# Substitutions in a minibinder against a PadR family regulator

The target was a PadR family transcriptional regulator from Evtepia.

Target sequence: MKHDKISTKIAKAGTPLKHHDAEQKNRYSSGLEDNLKKALTELLILFLFGEEEHYIGELSPLLEKRSHGVLSIVFPYAAIYRITQSGYLTETKKKTAPDGRLRQYYAITETGRAYLQKLLETYQAFFQGVNDILLRGERHAPD

Starting binder sequence: GREEAIERALKQADRIFDLFLLNAPERFKEMIENKKEDMRKKIKKMSVEKAEKVIDRLKKEVIFFVKAVGKKPISREELDKIVDAN

Modelled complex:
């Protein structure tokens, strides 16, 4: 077999991205996942609030469902604390949630929407650059 | 057996949630107490393997939370001593 790629020191981690591979041998897989979750939780929470009001307790199940199980965030409270401290969320009224309990709902503020836009731009640029490296990154395909 | 492992996980979860509550701003405490109650119900229905994974995740989350709210950081080693005590 001849991969022009190079690299005579092909690392064992160099092929397709397989999140389900069993190559978890005390290596980096859980550390990388944790770091990605930590880096993205604020963006994801603000994005959900950009769609509608929420109470805090529904956020983790919603993220898990919409990511098809990939995002299993048990407690997003650190992200919510930072977002609230920065003025990106505001309390609205308490409402009866679908589970029948009275819960405090929150809404994104105008400043929060502006910050969400900045985060989306940063994410798109960053992961475009990462994907250009990991996926052979040829962006001169027609379109 | 399983019954003993689940009871241990419940004690571990209670201690972790007590750390969340100790460090949380007042407006977060009701939400954390509600989550503690919900988590106890879920752990009782879990396999031992799943319960142990959930405890590991909760440990990571409380460390991150304490740092985010500006309190004295807790190392994983310190946390394990508190949470895993008999």
């Amino acid at each position: 077999m001849k991969h022009d790629k190079i690299s005579t020191k092909i690392a064992k981690a160099g092929t397709p991205l397989k999140h389900h591979d069993a190559e978890q041998k005390n290596r980096y897989s859980s550390g990388l996942e944790d770091n990605l979750k930590k880096a993205l939780t604020e963006l994801l929470i603000l994005f959900l609030f950009g769609e509608e009001e929420h109470y805090i307790g529904e956020l983790s199940p919603l993220l898990e469902k919409r990511s098809h199980g990939v995002l299993s965030i048990v407690f997003p409270y650190a992200a919510i604390y930072r977002i609230t401290q920065s003025g990106y969320l505001t309390e609205t009224k308490k409402k009866t949630a679908p589970d029948g309990r009275l819960r405090q709902y929150y809404a994104i503020t105008e400043t929060g929407r502006a910050y969400l836009q900045k985060l989306l731009e940063t994410y798109q640029a960053f992961f475009q650059g990462v994907n250009d490296i990991l996926l052979r990154g040829e962006r001169h395909a027609p379109d | 057996g399983r019954e003993e492992a689940i009871e241990r996980a419940l004690k571990q979860a209670d201690r972790i949630f007590d750390l969340f509550l100790l460090n949380a701003p007042e407006r977060f405490k009701e939400m954390i107490e509600n989550k503690k109650e919900d988590m106890r119900k879920k752990i009782k229905k879990m396999s031992v393997e799943k319960a142990e994974k959930v405890i590991d995740r909760l440990k990571k989350e409380v460390i991150f939370f304490v740092k985010a709210v500006g309190k004295k950081p807790i190392s994983r080693e310190e946390l394990d001593k508190i949470v895993d005590a008999n």

Every structure and binding outcome below was predicted by computation rather than measured.

## F20V

The first candidate put valine at Phe20 in the binder's first helix, whose ring rested against target Phe75. With F20V, predicted association was disfavored relative to the starting sequence, which remained the working design. The variant could not be placed reliably on the target, so the lost aromatic contact is only a plausible cause.

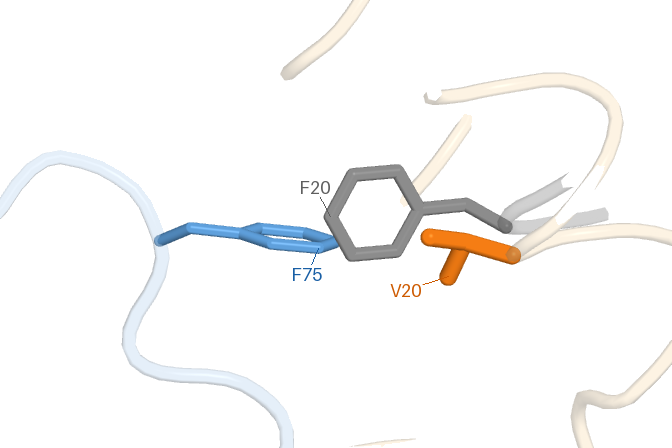
F20V beside target Phe75, with the old side chain gray, the new one orange and the target residue blue. In every panel, a dashed line is a polar contact in that particular model; the discussion ignores those that don't recur across predictions.

## F17V+P25L

Binder Phe17, in helix 1, also touched target Phe75, while Pro25 in the following loop lay against target Tyr81. In the model, F17V+P25L appeared to leave the binder worse at binding. No dependable arrangement emerged. Either the smaller side chain at 17 or a less rigid loop could have been responsible.

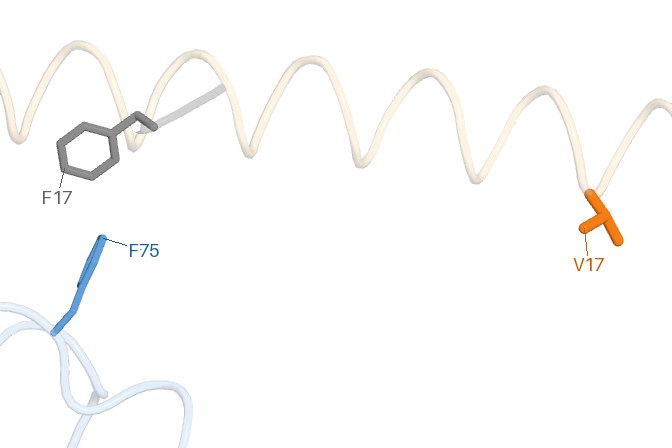
F17V near target Phe75, with the variant overlaid on the earlier design's pose.

## F28A

Phe28, in the binder's second helix, contacted target Ile80 and Tyr81. Under F28A, predicted affinity hardly moved, and the working design was retained. The binder adopted a different pose, with Ala28 against target Phe75, so this tie did not show that the ring was dispensable in the original arrangement.

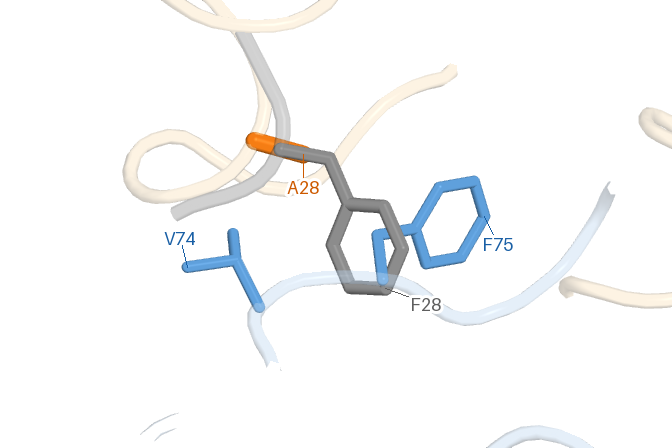
F28A with target Val74 and Phe75, the old binder overlaid on the new pose.

## E61G

This substitution removed the side chain of Glu61, in binder helix 3, which leaned on target Phe75. The model suggested that E61G hindered recognition of the target. It gave no trustworthy binding geometry, but glycine may have both cost a contact and loosened the helix.

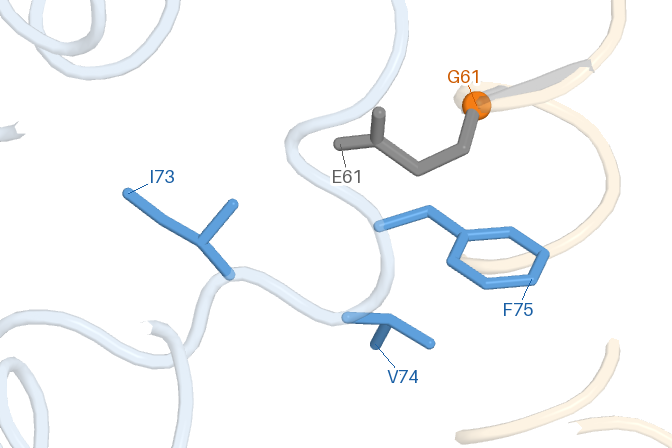
E61G near target Ile73, Val74 and Phe75, with the variant superimposed on the earlier pose.

## F28L

Leucine replaced binder Phe28, the ring lying against target Ile80 and Tyr81. This variant's computed binding was weaker than that of the working design, and its placement was uncertain. Size alone could not explain this, since the smaller alanine had been tolerated, perhaps because of its alternative pose.

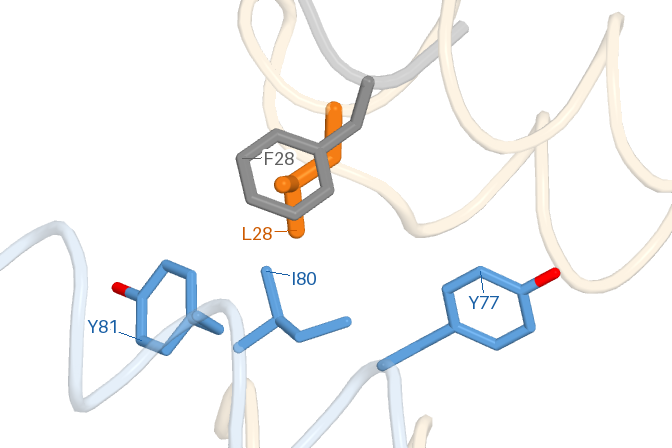
F28L with target Tyr77, Ile80 and Tyr81.

## D38E+M39I

In binder helix 2, Asp38 grazed target Arg101 and Met39 just reached target Val74. For the binder carrying D38E+M39I, predicted association was on par with the working design, and neither substitution was kept. Ile39 settled against Val74, while Glu38 had no consistent partner. A small gain and a small loss may have cancelled.

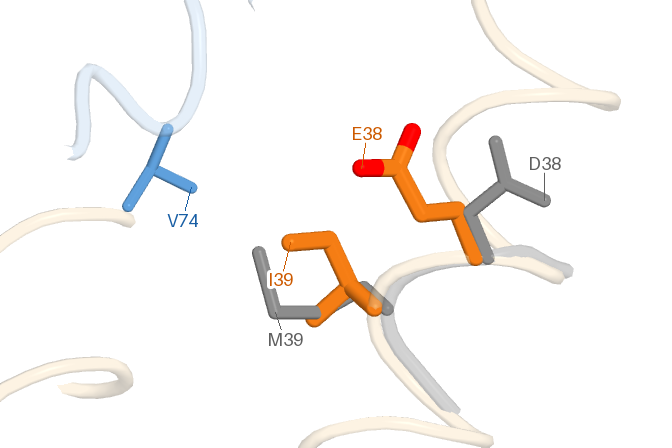
D38E+M39I with target Val74, the old binder superimposed on the new pose.

## K53R+R57E

Both positions lay in binder helix 3, where Lys53 made no lasting target contact and Arg57 rested on target Val74. In the model, K53R+R57E appeared to leave the binder far better at binding, and this candidate became the working design.

Arg53 now met target Ile73, and Glu57 lay against Ile73 and Phe75, despite the like charge of target Asp34 nearby. Elsewhere, binder Arg27 gained a hydrogen bond to target Gln85, Met39 reached target Phe75, and Lys41 approached target Arg101. Binder Phe17 and Phe20 left Phe75, and Ile32 left target Tyr77. The benefit probably involved this broad resettling and could not be assigned to either substitution alone.

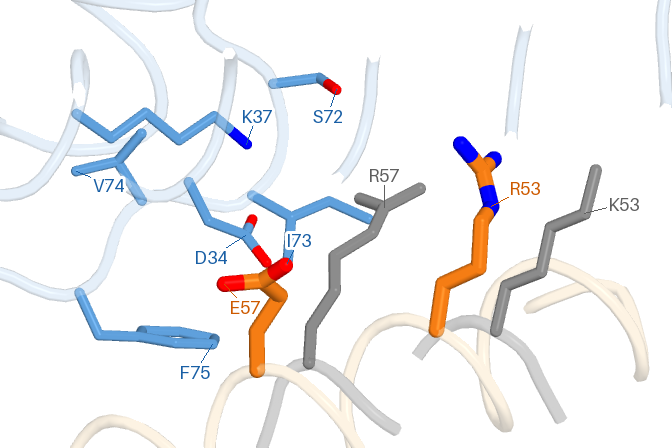
K53R+R57E with target Asp34, Lys37 and Ser72 through Phe75.

## K41R

Binder Lys41, in helix 2, sat near the similarly positive target Arg101. Under K41R, predicted affinity moved downward, so lysine stayed. Arg41 pressed against Arg101 and also came near target Arg103, while binder Arg53 lost its contact with target Ile73. Added repulsion from this positive patch was a likely cause.

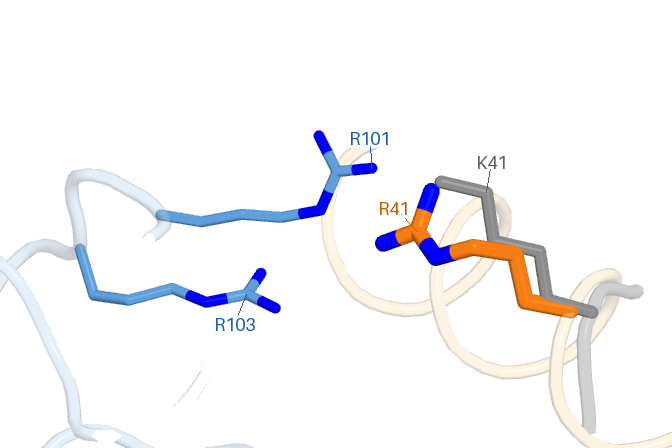
K41R with target Arg101 and Arg103.

## I32L

Ile32, in binder helix 2, no longer had a regular partner on the target. The model suggested that I32L enhanced recognition, and it was carried forward. Leu32 only brushed target Tyr77, while binder Glu30 gained a salt bridge to target Lys94. Leucine generally suits helices better than beta-branched isoleucine, so part of the benefit may have been indirect.

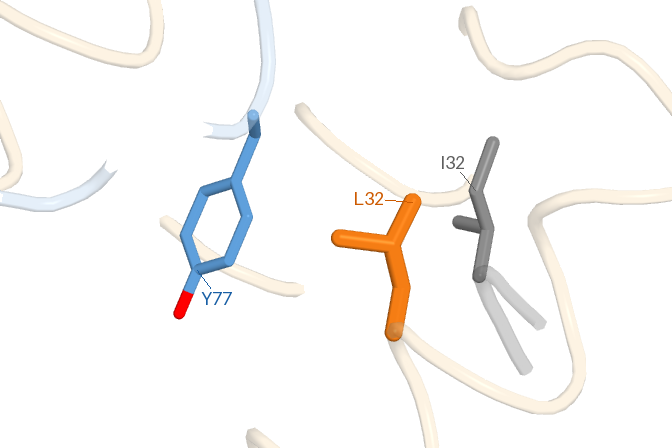
I32L beside target Tyr77.

## K35E

This candidate reversed the charge of binder Lys35, in helix 2, which by now lay against target Tyr77. Its computed binding was far stronger than that of the working design, and K35E was adopted.

Glu35 stayed against Tyr77 and added hydrogen bonds to that residue and to the backbone of target Gly57. Binder Leu32 also closed onto Tyr77, although packing was lost between binder Phe28 and target Ile80, and between binder Lys60 and target Asp34. A carboxylate can accept hydrogen bonds from both a tyrosine hydroxyl and a backbone amide, which lysine's side chain cannot, and that probably explained the gain.

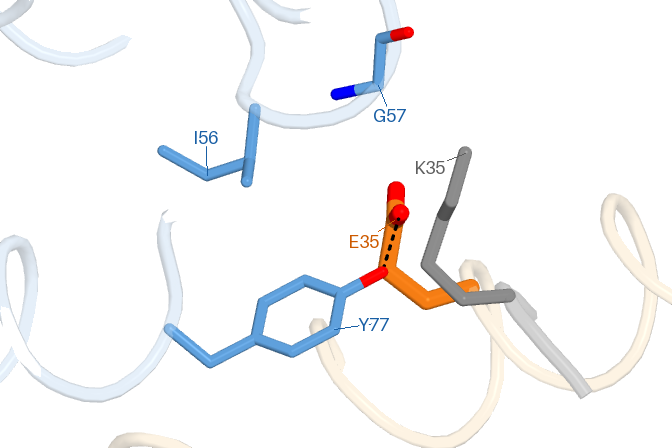
K35E with target Ile56, Gly57 and Tyr77.

## N34W

Binder Asn34, in helix 2, made only glancing contact with target Arg101. With N34W, predicted association was level with the working design, which stayed unchanged. The indole lay against target Arg101 and Arg103, and binder Ala68 met target Tyr81. Covering flexible, charged side chains apparently added little.

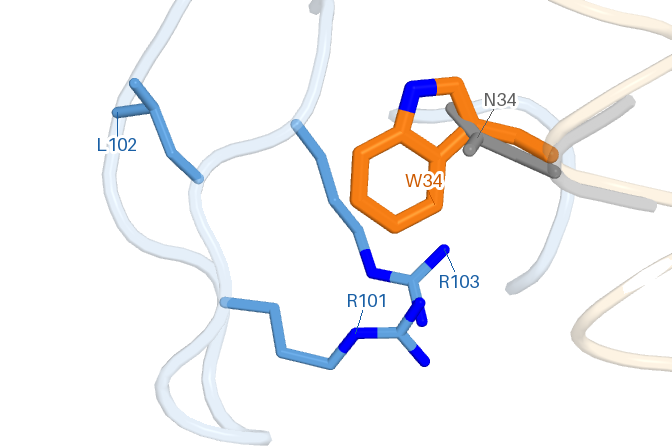
N34W with target Arg101, Leu102 and Arg103.

## A68V

Ala68, in binder helix 3, skimmed target Ala78, Tyr81 and Arg82. In the model, A68V appeared to leave binding no better or worse, and it was not kept. Val68 made fuller contact with Tyr81 and Arg82, and binder Phe64 reached Ala78. There seemed to be room for a larger side chain, but little reward.

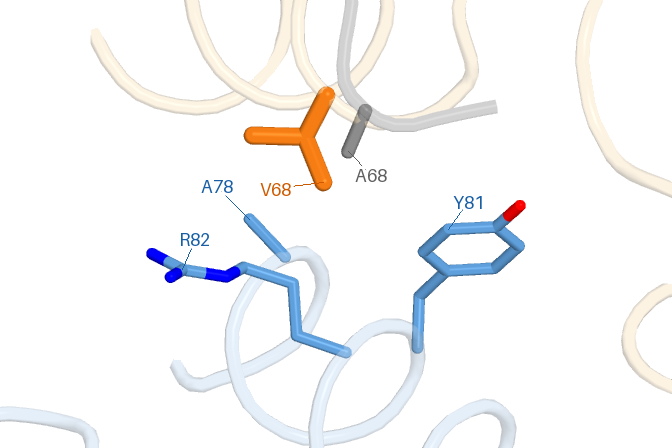
A68V with target Ala78, Tyr81 and Arg82.

## E61D

In the working design, binder Glu61 touched target Phe75 and Tyr77 and hydrogen-bonded to the backbone of Tyr77 and Ala78. Under E61D, expected affinity was essentially unmoved, so glutamate stayed. Asp61 preserved all those interactions. Binder Glu57 also gained a salt bridge to target Lys37, and binder Phe65 and Ala68 met target Tyr81. Taken with the earlier glycine result, this suggested that the carboxylate mattered more than side-chain length.

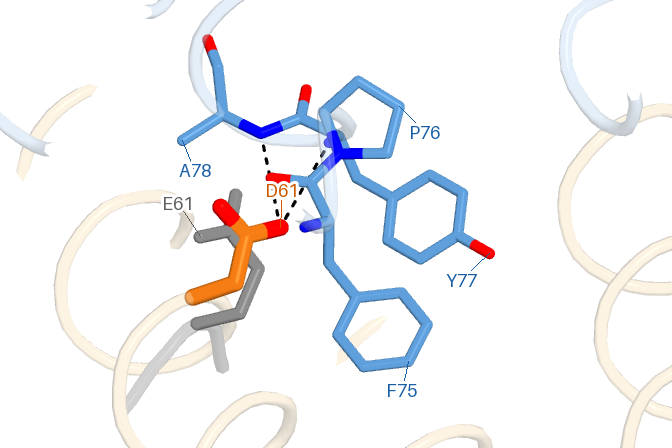
E61D with target Phe75, Pro76, Tyr77 and Ala78.

## R53K

Binder Arg53, resting on target Ile73, was returned to lysine. The model suggested that R53K did not appreciably affect recognition, and arginine was retained. Lys53 scarcely reached Ile73, while binder Ala68 picked up target Tyr81. This hinted that R57E had supplied most of the earlier pair's benefit, although the surrounding sequence had since changed.

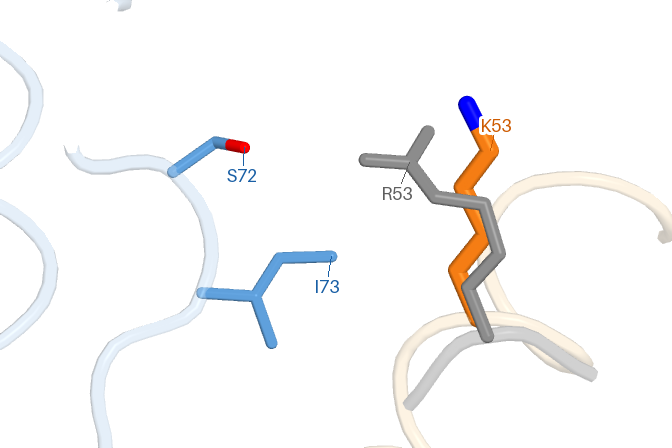
R53K with target Ser72 and Ile73.

## L32I+E35Q

Binder Leu32 and Glu35 both lay against target Tyr77, with Glu35 hydrogen-bonded to it and to target Gly57. Computed binding of the L32I+E35Q variant was far weaker than that of the working design.

Both new residues still touched Tyr77, and Gln35 also touched target Phe75, but the hydrogen bonds were gone. Binder Met39 and Val54 lost Phe75, and Val54 also lost target Ile73. Meanwhile, binder Glu57 and Leu58 met target Val74, and Glu61 met target Pro76. Losing the carboxylate was a likely cause, but undoing the favorable I32L may also have contributed.

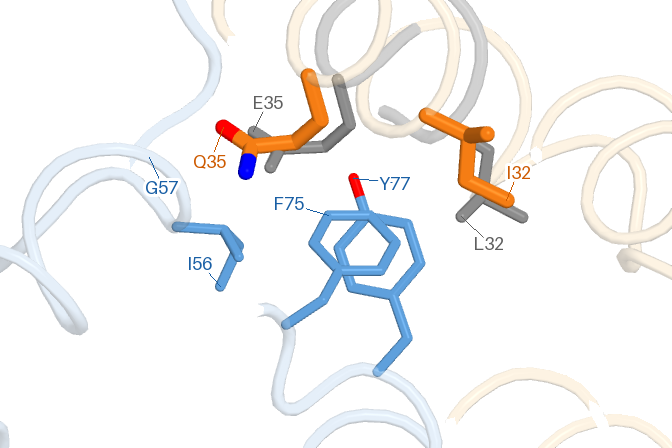
L32I+E35Q with target Ile56, Gly57, Phe75 and Tyr77.

## E35V

Here only binder Glu35, the hydrogen-bond partner of target Gly57 and Tyr77, was changed. For the binder carrying E35V, predicted association was strongly disfavored relative to the working design. Val35 touched target Phe75 instead, binder Phe17 lost Tyr77, and binder Val54 lost target Ile73 and Phe75. A nonpolar contact apparently could not replace glutamate's hydrogen bonds.

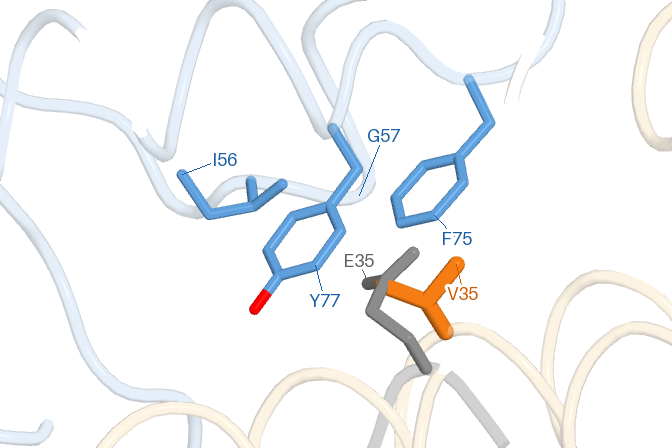
E35V with target Ile56, Gly57, Phe75 and Tyr77.

## I32L+K35E+K53R+R57E and what the target wants

The best design overall carried I32L+K35E+K53R+R57E. It was predicted to bind far better than the start, with a confidently modelled interface.

Final binder sequence: GREEAIERALKQADRIFDLFLLNAPERFKEMLENEKEDMRKKIKKMSVEKAERVIDELKKEVIFFVKAVGKKPISREELDKIVDAN

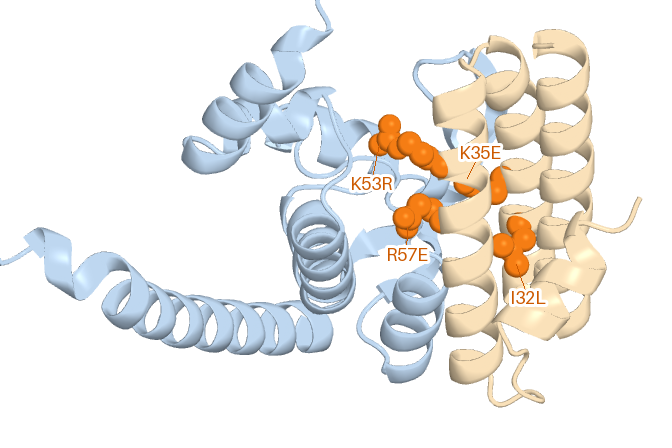
The whole final complex, with the target pale blue, the binder pale orange and side chains that differ from the start as orange spheres.

The predictions favored two acidic anchors on the binder. Glutamate at 35 hydrogen-bonded to target Tyr77 and the Gly57 backbone, while glutamate or aspartate at 61 engaged the target backbone at Tyr77 and Ala78.

Around these, they favored hydrophobic side chains covering the target's aromatic rings. Binder Phe17, Phe20, Met31, Leu32 and Phe65 surrounded target Tyr77. Binder Met39, Val54 and Leu58 covered target Phe75, and binder Pro25, Phe28 and Val69 met target Tyr81. Beside target Ile73, glutamate appeared preferable to arginine at binder position 57, while 53 accepted lysine or arginine. Binder Glu30 paired with target Lys94, and binder Glu37 and Asp38 complemented the target's Arg101 and Arg103 patch.

The predictions argued against lysine, valine and probably glutamine at binder position 35, and against glycine at 61, valine at 20, leucine at 28 and arginine at 41. Extra bulk at 34 or 68 added contacts without improving predicted binding.